Substitutions in a nanobody against a haloacid dehalogenase superfamily protein

The target is a Halobacteriales protein of the haloacid dehalogenase superfamily, subfamily IA.

Target sequence: MYDAVIFDNDGVLTYLTEIDVLERAIETTFGEFGVADPPAEDIEALHHLTIDDLEAVADSYGFDPAAFWRRRDRNAALAQQAEIRAGRKPAFDDVDVLDGLDVPVGVVSNNQAELVAYVVDYYGLDAVDVAIGRQPTLSGLRTKKPDPSMIETVRSRLGVDEPLYVGDSQSDIVAADRAGIDSAFVRRSHRRDAELSTPATHEIEDLRGLPELVEAGE

Starting nanobody, numbered sequentially along the chain: EVQLVESGGGVVQPGGSLRLSCAASGFSISTAYLYWYRQAAGIERELIASIGLAGRTRYVDSVKGRFTISRDNSENTMYLQMNSLRAEDTGLYYCASSDPAEVTLGEEVMAYWGQGTLVTVSS

Predicted starting complex, target first:
Amino acid sequence: MYDAVIFDNDGVLTYLTEIDVLERAIETTFGEFGVADPPAEDIEALHHLTIDDLEAVADSYGFDPAAFWRRRDRNAALAQQAEIRAGRKPAFDDVDVLDGLDVPVGVVSNNQAELVAYVVDYYGLDAVDVAIGRQPTLSGLRTKKPDPSMIETVRSRLGVDEPLYVGDSQSDIVAADRAGIDSAFVRRSHRRDAELSTPATHEIEDLRGLPELVEAGE
Amino acid sequence: EVQLVESGGGVVQPGGSLRLSCAASGFSISTAYLYWYRQAAGIERELIASIGLAGRTRYVDSVKGRFTISRDNSENTMYLQMNSLRAEDTGLYYCASSDPAEVTLGEEVMAYWGQGTLVTVSS
Repeated sequence: MYDAVIFDNDGVLTYLTEIDVLERAIETTFGEFGVADPPAEDIEALHHLTIDDLEAVADSYGFDPAAFWRRRDRNAALAQQAEIRAGRKPAFDDVDVLDGLDVPVGVVSNNQAELVAYVVDYYGLDAVDVAIGRQPTLSGLRTKKPDPSMIETVRSRLGVDEPLYVGDSQSDIVAADRAGIDSAFVRRSHRRDAELSTPATHEIEDLRGLPELVEAGE
Repeated sequence: EVQLVESGGGVVQPGGSLRLSCAASGFSISTAYLYWYRQAAGIERELIASIGLAGRTRYVDSVKGRFTISRDNSENTMYLQMNSLRAEDTGLYYCASSDPAEVTLGEEVMAYWGQGTLVTVSS
């Protein structure tokens, strides 16, 4: 018996963002800091969401890493909001399952907090009681999944003991394991061949499999 | 420095209308979920309305259909249009924002609060 469900966003509630959208947002950020044509390797490094990569790139250009990262995340969030409005980052057709769950619902995402809040609003996910995404700060980079901190925060804000965490990636399953809670891996088509080194508690093909798990309490 | 400043409160008869404003400075409201809270005497502050980044609005049942939350990003200001006011609407009205944009039910996570504007509905 689970007393809440906590969802990842990307690959679970909405489709993944095309990588070139995120790369262009990084290029825009470099331009705002006075660099017009950064090498592809610097753009790629800033996808990794690590402090080490951020600091290495920022040091090579003389940027303040916190200021650069705040702008980079702002631009990534804006670019993804534009993709949502254009229909290129839609919600999955099964997200209405959330409305039928008789327990509190949360969202935890490594995507920008601003983007996660936009997703909940734009797609009218009214069942969601608490949604948090990654803060555009160095601290946010330290506490992103597979670190359990955001899951633990949502668990506390929902006031629940045994939530089920639903994700589509290894970092989701590891974060849930580290938080000491059960997980469900959603094997969407983009994860057809995924192999998990840390097994999930459950595996489902889509969100329609959740009502049985929540009601059964397993 | 971030500030939220409410205005527009006053004394009004039952059935009347007021429009509250919440002017923000030090940050852009376009990046935030925005909230109106109210506090009647002797009662804990309660959430009454919210507006999200995509413009969707939510209301508690006691004000739904009577109150309208809106935002003007170009003026960096949020509004609460209050119609068909009742004695039970009397209280101190606060605007609030989380830091950064979060969907939340709890006031304990709000990063910024206004100082409040008083609304008195008296017969």

Every structure and effect described here is computed, not measured.

Q: What does p.Thr31His do in the nanobody's CDR1?

A: The variant is predicted to bind worse than the start, which remains the working design. Thr31 only grazes target Arg74 and Glu114. Histidine gives no reliable model of the complex, so poor fit of its larger ring is only a guess.

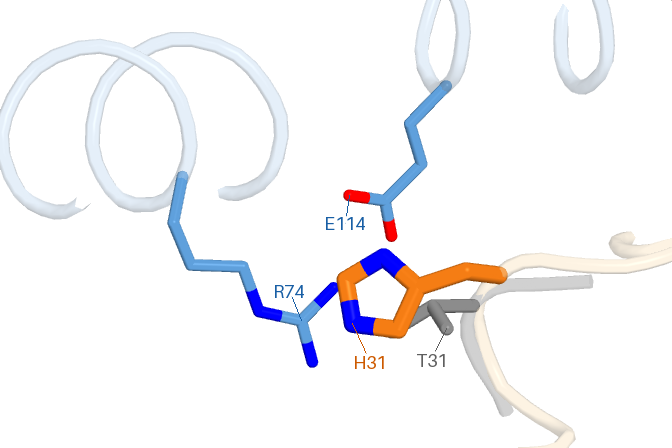
The p.Thr31His site with target Arg74 and Glu114, showing the old side chain in gray, the new in orange and target residues in blue. Each close-up shows one of several predicted models, with close polar atoms joined by dashes; some don't hold up in repeat predictions, and the text doesn't count them.

Q: What about p.Pro100Tyr in CDR3?

A: This variant is predicted to bind far better and becomes the working design. Proline hardly reaches target Gln135, whereas tyrosine rests against target Ala113, Gln135 and Pro136 and hydrogen-bonds to Glu114. An aromatic ring with a polar tip seems well suited to this partly polar patch. Binder Leu105 also gains a backbone-to-backbone hydrogen bond with target Asp129.

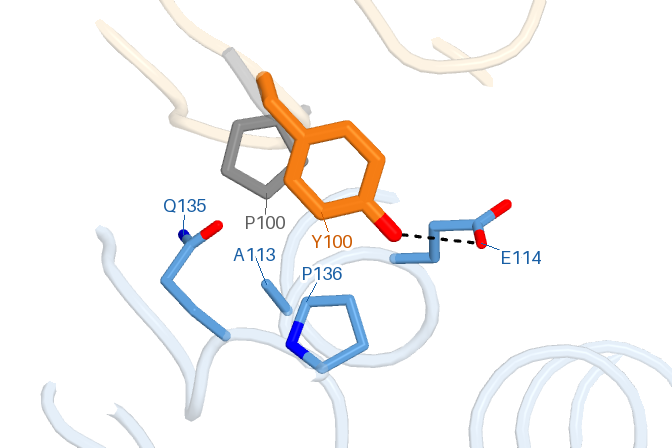
The p.Pro100Tyr site with target Ala113, Glu114, Gln135 and Pro136.

Q: How does p.Gly106Asp, further along CDR3, fare?

A: It is predicted to bind more weakly, so glycine stays. Gly106 has no consistent target contact, and aspartate only brushes target Arg157. Binder Leu53 loses its contact with target Glu114, and binder Leu105 its backbone bond to target Asp129. Repulsion between the new carboxylate and Asp129 may contribute.

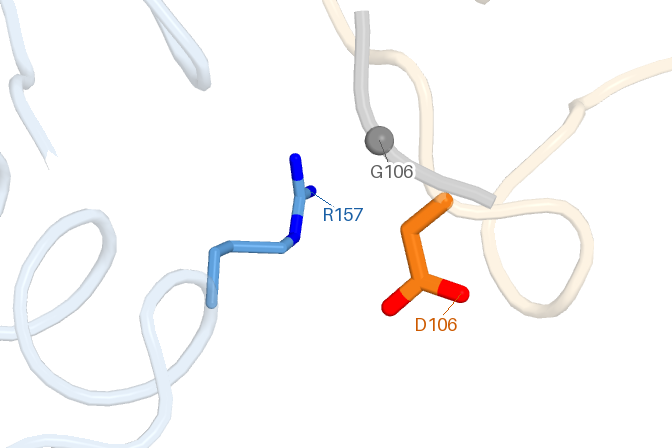
The p.Gly106Asp site with target Arg157.

Q: What happens when p.Gly52Ala adds a methyl group in CDR2?

A: The nanobody is predicted to bind far worse, and the substitution is dropped. Gly52 lies just within reach of target Asp121, and the alanine variant cannot be placed with confidence. Even a methyl may crowd the adjoining binder backbone, which hydrogen-bonds to that aspartate.

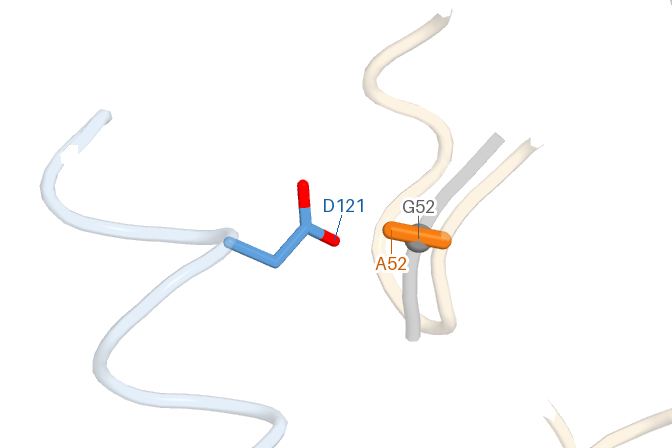
The p.Gly52Ala site with target Asp121.

Q: What is the effect of p.Arg56Tyr in CDR2?

A: Predicted binding is much weaker, and arginine is retained. In the working design, Arg56 hydrogen-bonds with target Asp121 and lies against both it and Gly124. Tyrosine yields no dependable structure, but a flexible, positive side chain plausibly suits this acidic surface better than a rigid, neutral ring.

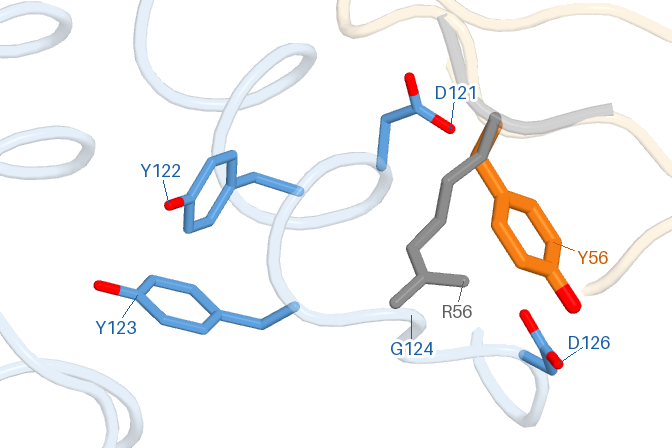
The p.Arg56Tyr variant laid onto the earlier design's pose, with target Asp121, Tyr122, Tyr123, Gly124 and Asp126.

Q: And p.Leu53Phe in the same loop?

A: This variant is also predicted to bind far more weakly and is set aside. Leu53 nestles against target Glu114, Ala117 and Tyr118 while its backbone bonds to Asp121. The phenylalanine complex is too uncertain to interpret, though the ring may be too bulky for this helical surface.

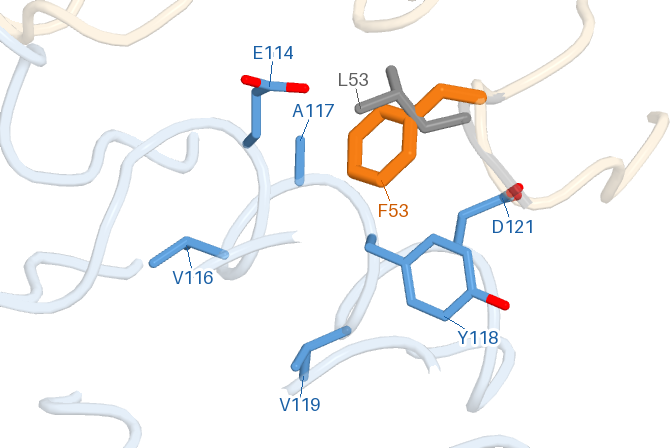
The p.Leu53Phe variant laid onto the earlier design's pose, with target residues including Glu114, Ala117, Tyr118 and Asp121.

Q: How does p.Gly106Lys in CDR3 compare with the working design?

A: It is predicted to bind more tightly, and Lys106 is carried forward alongside Tyr100. Where glycine has no regular partner, lysine reaches target Arg157 and Leu158. Its long hydrocarbon stem probably supplies useful packing, and its charge may suit nearby target Asp129 better than aspartate's does.

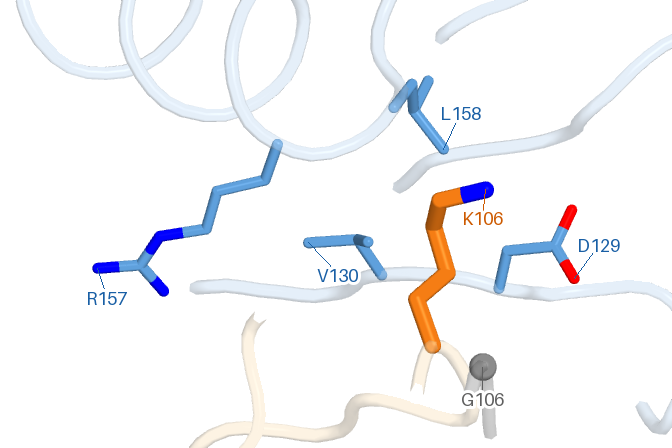
The p.Gly106Lys site with target Asp129, Val130, Arg157 and Leu158.

Q: What does p.Leu105Tyr do next door?

A: With tyrosine, the nanobody is predicted to bind far better, making this the new working design. The backbone bond to target Asp129 persists, and both Tyr105 and binder Lys106 now press against that residue. The broad ring may help settle this stretch of CDR3 onto the target loop.

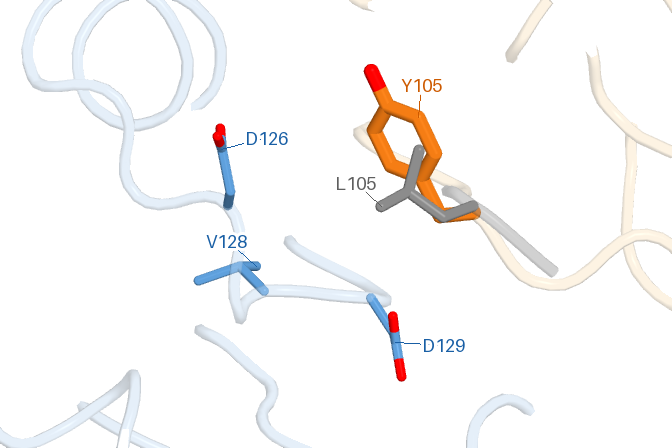
The p.Leu105Tyr site with target Asp126, Val128 and Asp129.

Q: What follows from p.Ala54Leu in CDR2?

A: The variant is predicted to bind much worse, so alanine stays. Both residues contact target Tyr118, Asp121 and Tyr122 and make a backbone bond to Asp121. The losses lie elsewhere: binder Thr31 and Tyr100 stop packing against target Glu114, and binder Leu53 against target Tyr118. Making room for leucine may shift the neighbouring loops.

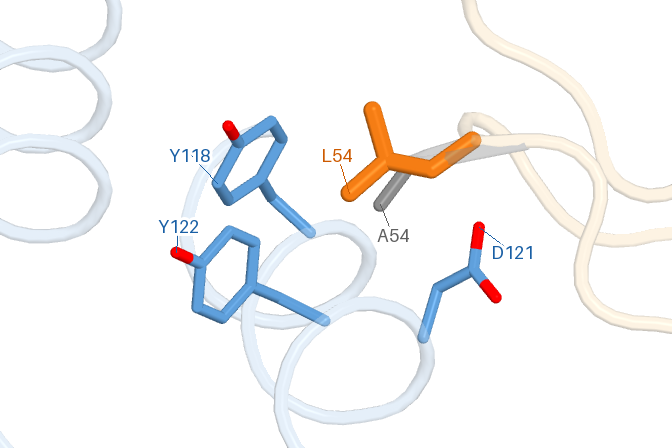
The p.Ala54Leu site with target Tyr118, Asp121 and Tyr122.

Q: What if p.Gly52Arg puts a positive charge in CDR2?

A: Binding is predicted to be far weaker, and the working design is unchanged. Although Gly52 sits by the negative target Asp121, arginine produces no trustworthy complex. Together with the alanine result, this suggests that the position needs glycine's small size or backbone freedom.

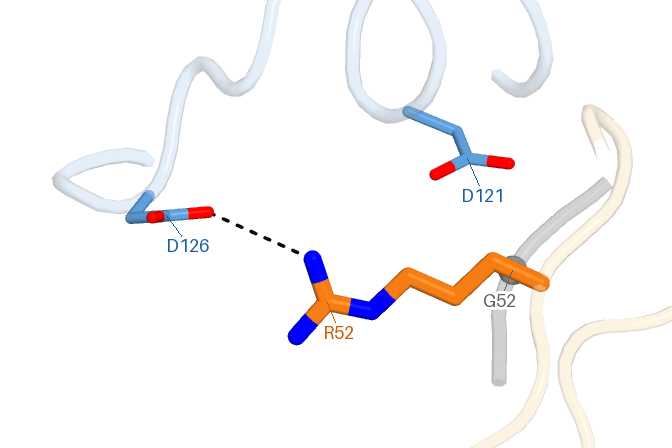
The p.Gly52Arg site with target Asp121 and Asp126.

Q: How does p.Val103Leu in CDR3 turn out?

A: The variant is predicted to bind far more weakly and is not kept. Valine sits against target Ala117, Val120 and Ala131. Leucine preserves the backbone bond to Ala131 and the Val120 contact, but trades packing against the two alanines for target Val128, Asp129 and Val130. The shorter valine apparently fits this nonpolar patch more closely.

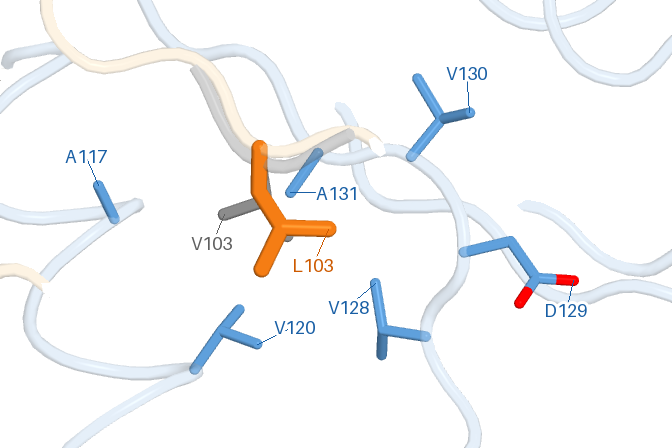
The p.Val103Leu site with target Ala117, Val120, Val128, Asp129, Val130 and Ala131.

Q: What about p.Lys106Thr in CDR3?

A: This one is predicted to bind far worse, so lysine remains. In the working design, Lys106 leans on target Asp129 and Leu158 and hydrogen-bonds to the Leu158 backbone. Threonine only skims target Asp129, Val130 and Arg157, probably because it lacks the reach. Binder Thr31 also loses contact with target Glu114.

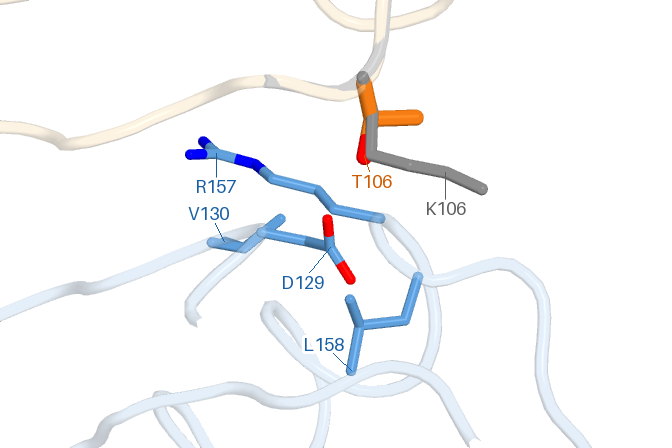
The p.Lys106Thr site with target Asp129, Val130, Arg157 and Leu158.

Q: What does p.Leu53Ile do in CDR2?

A: The variant is predicted to bind about as well as the working design, which keeps leucine. Isoleucine gives up the contact with target Glu114 but holds on to Ala117, Tyr118 and the backbone bond to Asp121. Given the phenylalanine result, size seems to matter more here than branching.

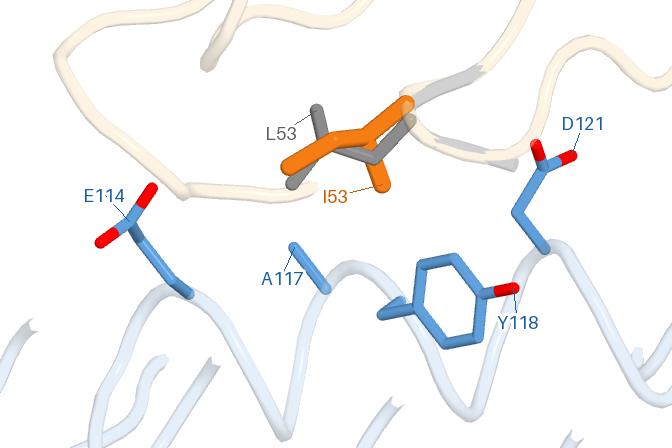
The p.Leu53Ile site with target Glu114, Ala117, Tyr118 and Asp121.

Q: How does p.Tyr105Thr in CDR3 fare?

A: It is predicted to bind worse, and tyrosine is retained. Threonine keeps the backbone bond to target Asp129 and adds a side-chain hydrogen bond, but neither it nor binder Lys106 packs against that residue. The new bond seemingly does not repay the lost packing.

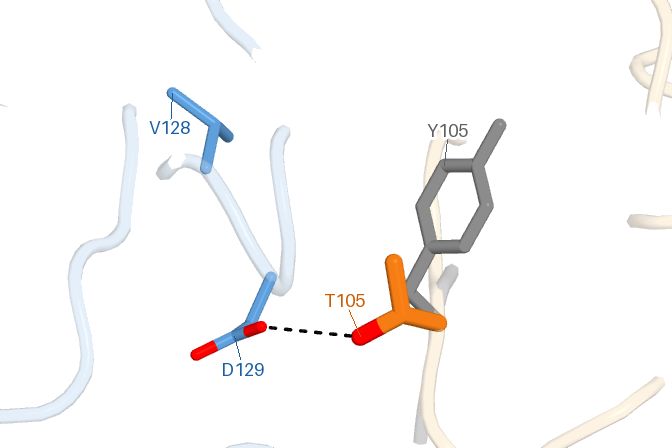
The p.Tyr105Thr site with target Val128 and Asp129.

The best design combines p.Pro100Tyr, p.Leu105Tyr and p.Gly106Lys. It is predicted to bind far better than the start, and its interface is modelled with confidence.

Final sequence: EVQLVESGGGVVQPGGSLRLSCAASGFSISTAYLYWYRQAAGIERELIASIGLAGRTRYVDSVKGRFTISRDNSENTMYLQMNSLRAEDTGLYYCASSDYAEVTYKEEVMAYWGQGTLVTVSS

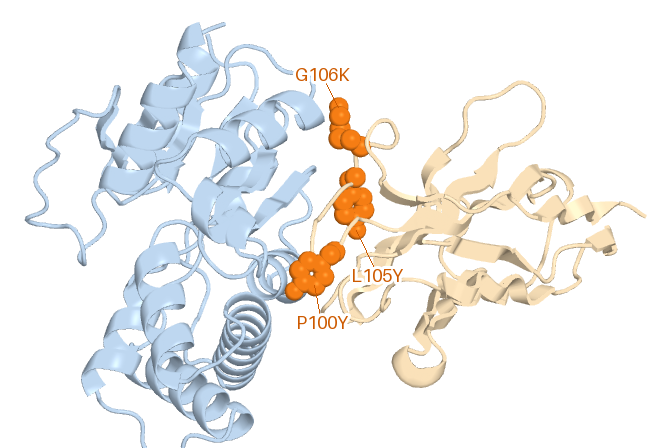
The whole final complex, with the target in pale blue, the nanobody in pale orange and side chains that differ from the start as orange spheres.

For this target, the predictions favor a compact CDR2 whose backbone, from positions 53 to 56, hydrogen-bonds to target Asp121. They prefer glycine at 52, leucine or isoleucine at 53, a small alanine at 54 and arginine at 56. In the final model, binder Arg56 and Arg58 both form salt bridges with target Asp126.

In CDR3, they favor tyrosine at 100 against target Glu114, Gln135 and Pro136, valine at 103 on the nonpolar patch, tyrosine at 105 against target Asp129, and a long lysine at 106 reaching target Leu158. Binder Tyr33 contacts target Ala117, and binder Glu102 pairs with target Arg157, though neither position is varied here. The predictions argue against histidine at binder position 31, added bulk at 52, 53, 54 or 103, tyrosine at 56, and short polar or acidic side chains at 105 and 106.